Side-chain swaps in a minibinder against RecO

The starting design was a helical minibinder of 76 residues, modeled with its first two helices lying against a helical face of the DNA repair protein RecO from the Parcubacteria group. All structures and binding effects described here were computed, not measured.

Target sequence: MLTLAIIIKKQNTNEYDQLISCYTKELGKITAIAKSILKHSSVQAMHLDVLNLVEFDLVGGSVGHRPWRGPAESGGWRMPIITGAQCAKPYLRIKSSLSSFAAASFFMEVLDKIIFDGEKDEDLWKFITETLEKLDSNSANLLSVFRNSQAELLKRLGYFPMIDRCVLCSLEMSPERDREGSQRASVSYGMRNTEGWSLSLEMGGALCRNCFLLGSRGMLLKTADWACLRRQAYLSSPDFSESPKEIRRSVLDGLFEYTFDTKFRSLDFLYQVVK

Starting design: MDEPLDKIVKLIAEAFKDGDEEKLESLIEFMIEAFGFYNEDFYRDFFRDRFSKYMSEEDLEEILEKLFEVYKEENR

Folding the sequences together gives this model.
Amino acid sequence: MLTLAIIIKKQNTNEYDQLISCYTKELGKITAIAKSILKHSSVQAMHLDVLNLVEFDLVGGSVGHRPWRGPAESGGWRMPIITGAQCAKPYLRIKSSLSSFAAASFFMEVLDKIIFDGEKDEDLWKFITETLEKLDSNSANLLSVFRNSQAELLKRLGYFPMIDRCVLCSLEMSPERDREGSQRASVSYGMRNTEGWSLSLEMGGALCRNCFLLGSRGMLLKTADWACLRRQAYLSSPDFSESPKEIRRSVLDGLFEYTFDTKFRSLDFLYQVVK
Amino acid sequence: MDEPLDKIVKLIAEAFKDGDEEKLESLIEFMIEAFGFYNEDFYRDFFRDRFSKYMSEEDLEEILEKLFEVYKEENR
């Protein structure tokens, strides 16, 4: 069968063969065998590099989840074999900069560690491929593309927090201004009075000062972190004209690591290679 | 066309020379995770060849031992 795939990682199984972990358009996340790839200078070897978009020709195997088909069904299940591969997009701009490579590697690490095998998800496929295109096309806005894509991924996975009001008492963090001059509350101040407010990852949103002080569990955030969350919640525009002076860990990084209880080594790498 | 792996190997060699153990370990952990390594004997020769551009033979043996200590911890 033919499918588009993004190469996540490669592993040697023996002297000649590799296991190829990839995210595919038609089959979701799979692992496939590239036979005899290490024995020769194979044309397929050049196409199967990590972070290539490739067109696979696959044969055999049953891909996806099989909870009831244990070892006792030894003849009925096998890993698919790659019989043809041609690189459709090598993403050369991503690979020419360690910052872009680190950013792209974060999304590959999410696919590898968080996304279940064998679940076709055409919306996630489109999101990932569009994110890689953005990273490959505009290095001048790398941090903005990365942060917007992180937030969008959290929204798609259902883990972006509710930040417009307290999740316990419904107190609004930024109530609209009364009709004194017919102006609404300033969006630029979004989290203007965030003193004492916390973020509850368990409850999926903000806690006001009173609910936090009454023993509710929450994480105190800096004003900049609240501003980051508010921009991503209310301004869906990917077009930020202002570049940050210094790249630092954000609340979005923490949301991924806490929500999925996972260390993302691509994030550590990103903050070591950005300048 | 530059290979990301070669650039990462250079950064690891620089962190080793600088004595920055935290950066060194973090870079090695990322490299192992991102590229996936299976066979110590094959990858020892593979990395010896690549690190030899950036460091002395004495330093090569030390960096290879550190690399495979991290590899073994990641694959326990």
């Amino acid at each position: 069968m033919l499918t588009l795939a993004i190469i996540i990682k490669k592993q040697n199984t023996n002297e000649y063969d590799q296991l190829i972990s990839c995210y595919t358009k038609e089959l979701g996340k799979i692992t496939a065998i590239a036979k005899s790839i290490l024995k020769h200078s194979s044309v397929q070897a050049m196409h199967l590099d990590v972070l290539n978009l490739v067109e696979f020709d696959l044969v055999g195997g049953s891909v996806g989840h099989r909870p009831w088909r244990g070892p006792a069904e030894s003849g009925g299940w096998r890993m698919p074999i790659i019989t043809g591969a041609q690189c459709a997009k090598p993403y050369l701009r991503i690979k020419s900069s360690l910052s872009s490579f680190a950013a792209a590697s974060f999304f590959m690490e999410v696919l590898d560690k968080i996304i279940f095998d064998g679940e076709k998800d055409e919306d996630l496929w489109k999101f990932i491929t569009e994110t890689l295109e953005k990273l490959d096309s505009n290095s001048a806005n790398l941090l903005s593309v990365f942060r917007n894509s992180q937030a969008e991924l959290l929204k798609r996975l259902g883990y972006f927090p509710m930040i417009d009001r307290c999740v316990l008492c419904s107190l609004e963090m930024s109530p609209e201004r009364d009709r004194e001059g017919s102006q609404r509350a300033s969006v630029s101040y979004g989290m203007r009075n965030t003193e004492g407010w916390s973020l509850s990852l368990e409850m999926g949103g903000a806690l006001c000062r009173n609910c936090f002080l009454l023993g509710s569990r929450g994480m105190l955030l800096k004003t900049a972190d609240w501003a980051c969350l508010r921009r991503q919640a209310y301004l869906s525009s990917p077009d930020f004209s202002e570049s940050p002076k210094e790249i630092r860990r954000s609340v979005l990084d923490g949301l991924f690591e806490y929500t999925f209880d996972t260390k993302f080594r691509s994030l550590d790498f990103l903050y070591q290679v950005v300048k | 066309m530059d290979e990301p792996l070669d650039k990462i190997v250079k950064l690891i060699a620089e962190a080793f020379k600088d004595g920055d153990e935290e950066k060194l370990e973090s870079l090695i952990e990322f490299m192992i995770e991102a590229f996936g390594f299976y066979n110590e004997d094959f990858y020892r020769d593979f990395f010896r060849d690549r690190f030899s551009k950036y460091m002395s033979e004495e330093d090569l043996e030390e960096i290879l031992e550190k690399l495979f200590e991290v590899y073994k911890e990641e694959n326990r």

From binder helix 1, P4, K7, I8 and L11 reached a largely hydrophobic patch formed by target K95, L98, F101 and F269. In helix 2, binder F30 lay among target F101, S105, R265, S266 and F269, while binder S26 hydrogen-bonded to target Q272. Binder E29, E33 and E74 formed salt bridges with target R265. Each variant was compared with the parent sequence, meaning the best design up to that point.

When G36D was modeled, the complex was destabilized. The binder's loop glycine had only grazed target K10, and the aspartate brushed K9, K10 and Q11 without forming a salt bridge. Elsewhere, binder S26 lost its hydrogen bond and E29 its salt bridge. The loop may have needed glycine's backbone freedom.

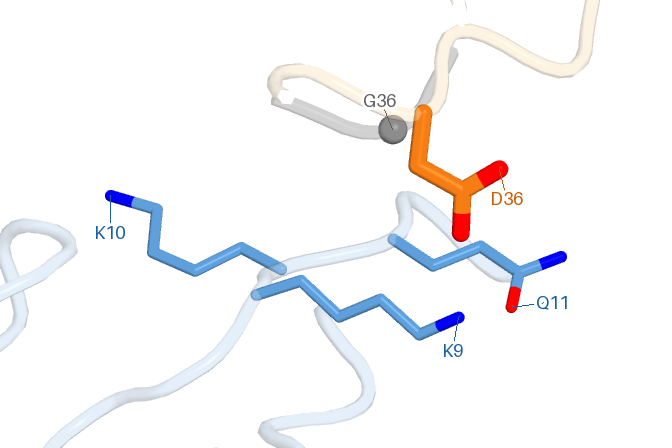
G36D beside target K9, K10 and Q11, with the old side chain gray, the new one orange and target residues blue. The close-ups each come from a single predicted structure, whose polar contacts are dashed; a bond that most other predictions lack is treated as absent in the text.

When P4F+F30W was introduced, predicted binding was greatly weakened. Binder P4 had rested on target K95 and F101, and F30 in the middle of the interface, but the variant could not be placed reliably. Either larger ring may have crowded the surface around target F101.

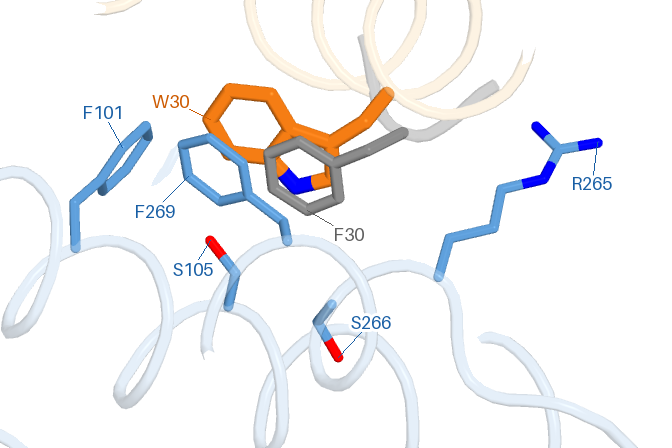
F30W with target F101, S105, R265, S266 and F269.

The modeled affinity conferred by F30A+Y38R trailed the parent's by a wide margin, and no dependable binding geometry emerged. Binder Y38 had scarcely reached target N12, whereas alanine at 30 removed the ring between target F101 and F269. That lost packing was the likelier cause, though the swaps were not separated.

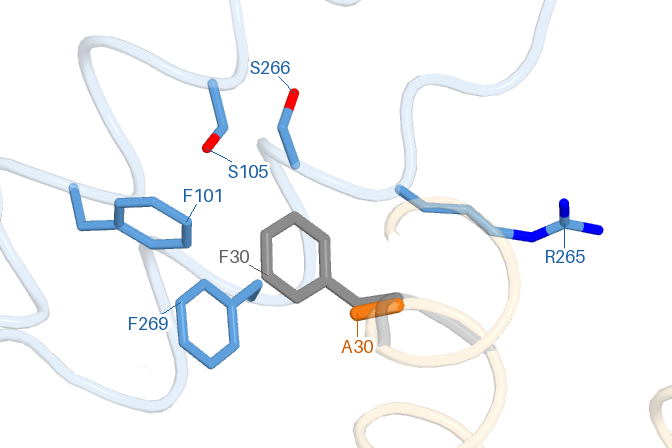
F30A, laid onto the earlier design's pose, with target F101, S105, R265, S266 and F269.

With P4E+E33R in place, the parent was predicted to remain much the better binder, and the variant's position on the target was uncertain. Glutamate at binder position 4 would bring a charge next to target F101. Binder E33 had paired with target K113 and R265, and arginine might repel both, despite the acidic target residues E109 and D112 nearby.

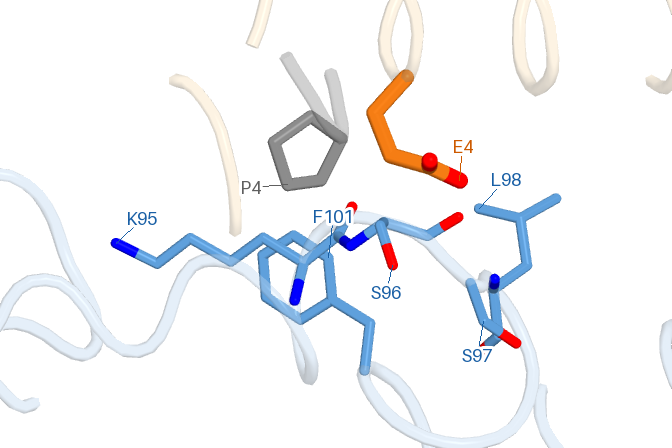
P4E with target K95, S96, S97, L98 and F101.

The L11M+F35A variant probably bound about as strongly as the parent, according to the model. Binder residue 11 moved from target L98 to F269 and V273. The alanine gave up the contact that F35 had made with target F101, but binder M1 and A34 now touched that ring, perhaps compensating. The parent was kept.

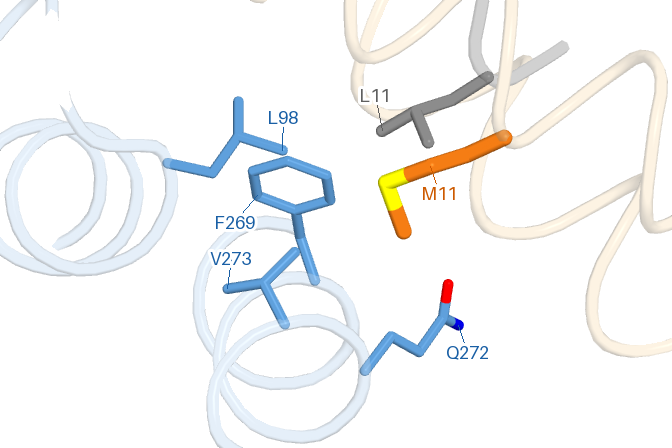
L11M with target L98, F269, Q272 and V273.

Computed affinity after I8M+E74Q stood far below that of the parent, and the model settled on no trustworthy arrangement. Binder I8 had lain against target F269, where a flexible methionine may have fitted less snugly than a branched isoleucine. Glutamine also removed the charge that binder E74 had offered to target R265.

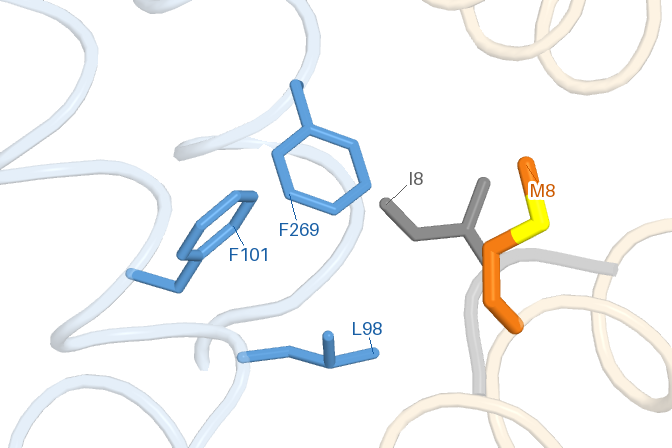
I8M, laid onto the earlier design's pose, with target L98, F101 and F269.

When E74A was modeled, the complex was essentially unaffected, and the swap was not retained. The binder's salt bridge from this position to target R265 disappeared, but E29 and E33 still served that arginine. This pointed toward I8M as the trouble in the previous variant, without proving it.

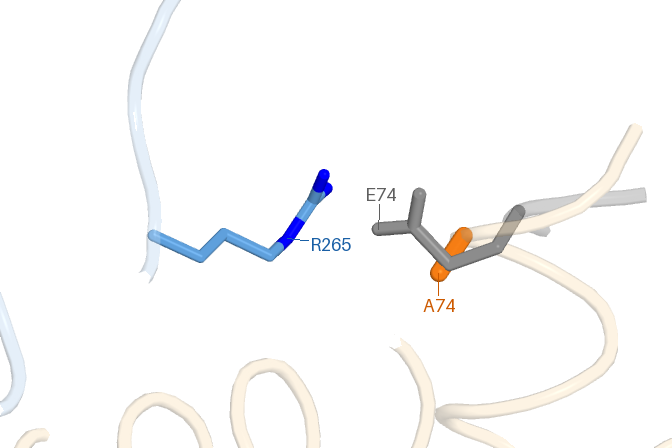
E74A with target R265.

When E33L was introduced, predicted binding hardly changed. Leucine gave up the salt bridges to target K113 and R265 and leaned against E109. It also ended the close approach of a binder carboxylate to target E109 and D112, so lost attraction and relieved repulsion may have canceled. The parent kept its glutamate.

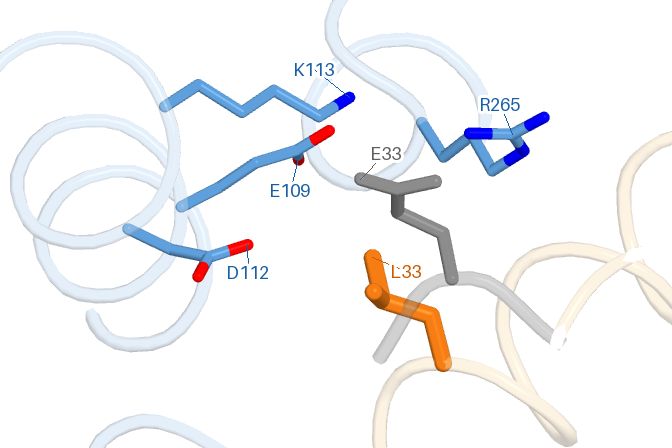
E33L with target E109, D112, K113 and R265.

The computed affinity conferred by S26G fell short of the parent's. The binder's hydrogen bond to target Q272 vanished, and glycine made no lasting contact in its place, although binder K23 now reached Q272. Glycine also tends to loosen helices, which may have mattered in helix 2.

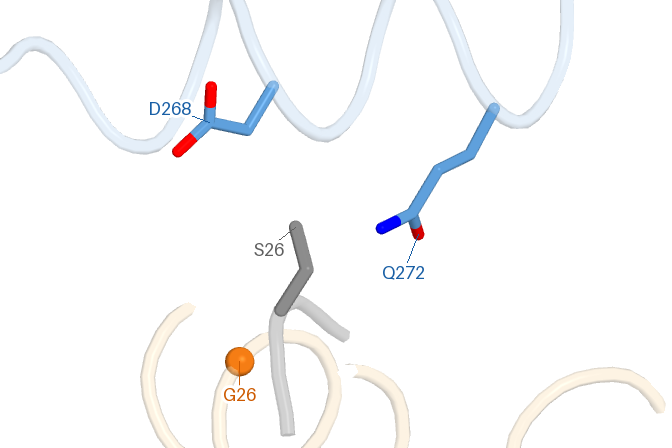
S26G with target D268 and Q272.

With P4L+F42M in place, the parent was outperformed in the prediction, and this variant became the new parent sequence. Binder L4 kept proline's contacts with target K95 and F101 and added L98, which binder I8 now reached too. Binder F42 had only skimmed target N12, and the methionine held no stable contact in this model. Fuller hydrophobic packing by leucine was the likelier explanation, but neither swap was tested alone.

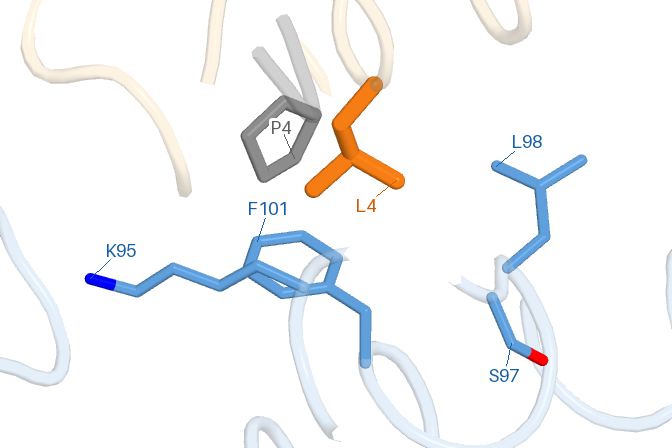
P4L with target K95, S97, L98 and F101.

The L11T+E29D variant was expected to bind less strongly than the new parent. Both binder side chains became shorter. Threonine only grazed target L98, where leucine had packed, and aspartate scarcely reached target R265, losing the salt bridge. Either loss could have contributed.

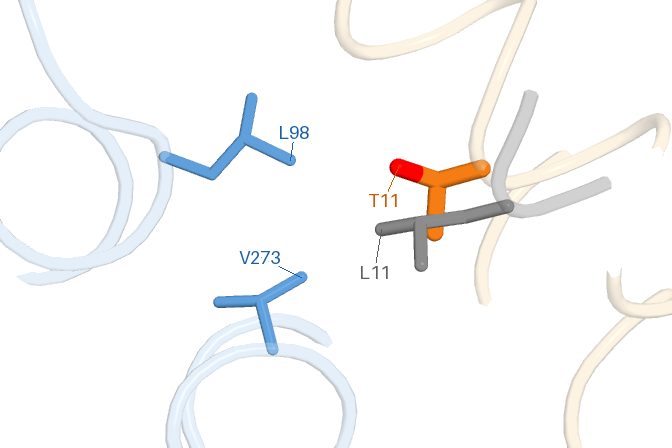
L11T with target L98 and V273.

Predicted affinity after S26A stood above that of the parent, and the swap was carried forward. Binder A26 could not hydrogen-bond to target Q272 and instead rested against D268. Since glycine and alanine both lacked that bond, its loss alone seemed a poor explanation for the S26G result. Alanine probably helped through its methyl contact and its strong preference for helices.

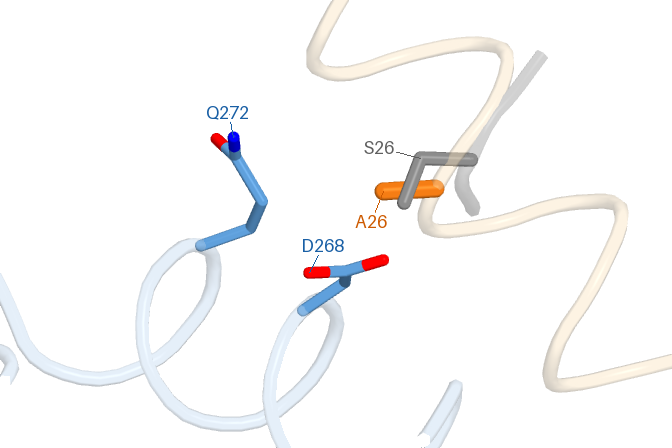
S26A with target D268 and Q272.

When L11T+L27G was modeled, the complex was about as stable as before, and the parent stayed. Binder T11 only brushed target L98, F269 and V273, and G27 lost most of leucine's contact with F269. Binder I8 shifted from target L98 to F101, and M1 reached target D49 and V50, but the contacts did not clearly explain this tolerance.

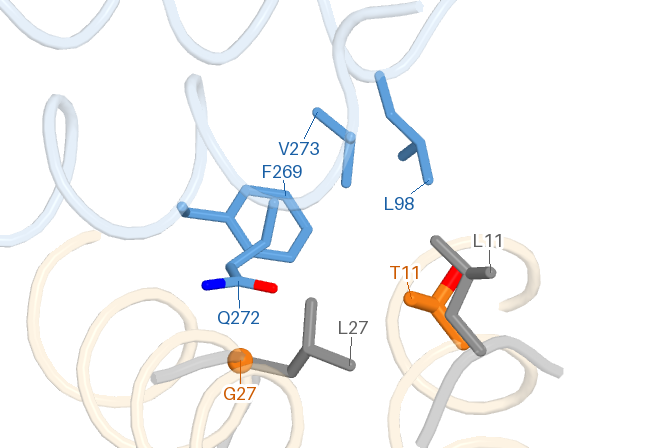
L11T+L27G with target L98, F269, Q272 and V273.

When L11T+E33L was introduced, modeled binding was weakened. Binder T11 again made little contact with target L98, and binder L4 lost its hold on that residue. Binder L33 lay against target R265 in place of the salt bridges. Each swap had appeared in a neutral variant, so their cost apparently depended on the surrounding sequence.

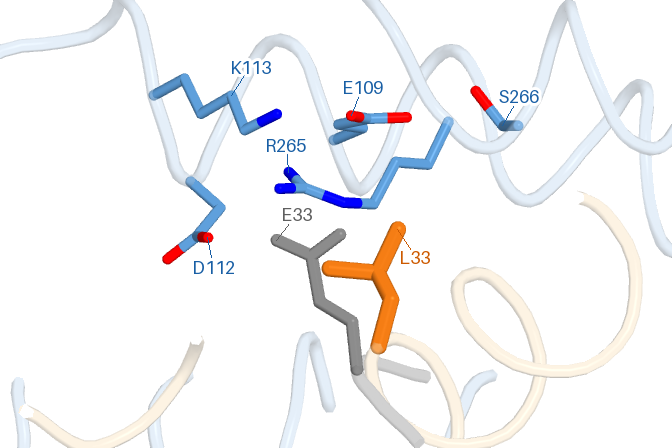
E33L, from the L11T+E33L variant, with target E109, D112, K113, R265 and S266.

The predicted affinity conferred by I32V trailed that of the parent. Neither side chain made lasting contact with the target, yet binder F35 came off target F101 and binder Y38 off target Q11. The smaller valine may have altered the binder's internal packing and so displaced the end of helix 2 and the following loop.

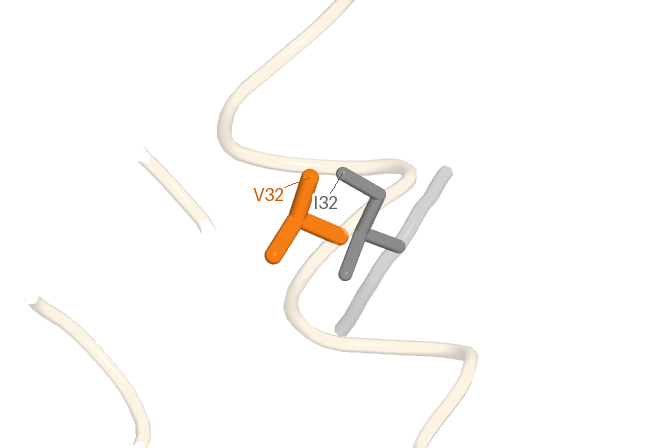
I32V, with no target residue close enough to be drawn.

With K7M in place, the parent was roughly matched in computed binding, and the swap was not adopted. Methionine preserved the binder's contact with target L98 but lost lysine's hydrogen bond to the backbone of target S96, while binder N75 gained one to target Q11. The hydrocarbon part of the lysine may have been what counted.

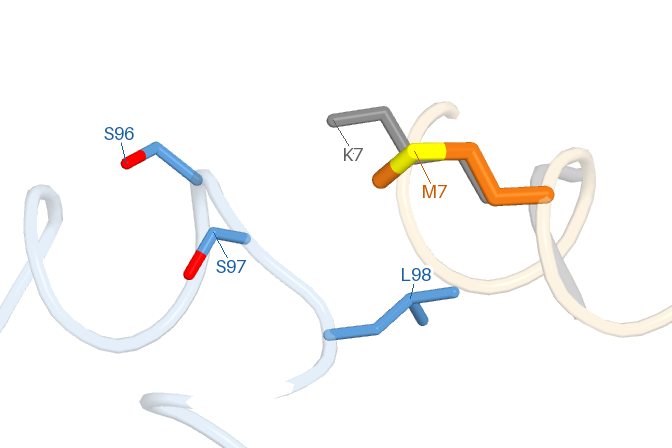
K7M with target S96, S97 and L98.

The best design overall carried P4L+S26A+F42M and was predicted to bind far better than the starting design. Its interface was modeled with confidence, and in this model binder M42 did rest against target N12.

Final design: MDELLDKIVKLIAEAFKDGDEEKLEALIEFMIEAFGFYNEDMYRDFFRDRFSKYMSEEDLEEILEKLFEVYKEENR

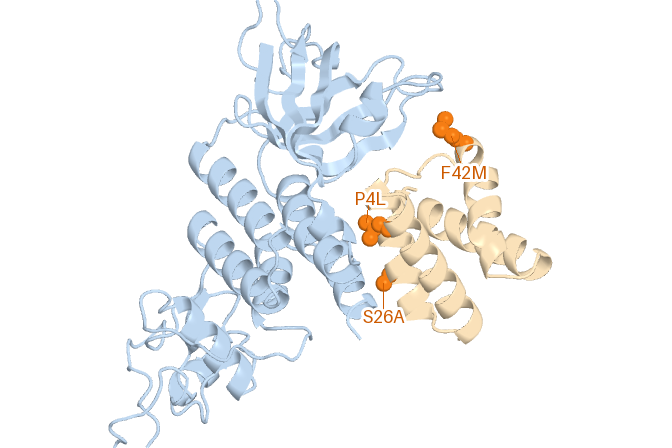
The whole final complex, with the target pale blue, the binder pale orange and the side chains that differ from the start as orange spheres.

The predictions favored a binder that covered target L98, F101 and F269 with well-fitted hydrophobic side chains: leucine at 4, isoleucine at 8 and phenylalanine at 30, although these were only ever changed alongside other swaps. They favored helix-forming alanine at binder position 26, next to target D268, and supported keeping glutamate at 29 within reach of target R265. Binder positions 7 and 74 were forgiving, while 11, 27 and 33 tolerated change in at least one setting. The predictions argued against glycine at 26, aspartate at 36 and valine at 32, and less directly against resizing F30, putting a charge or an aromatic ring at 4, or placing arginine at 33.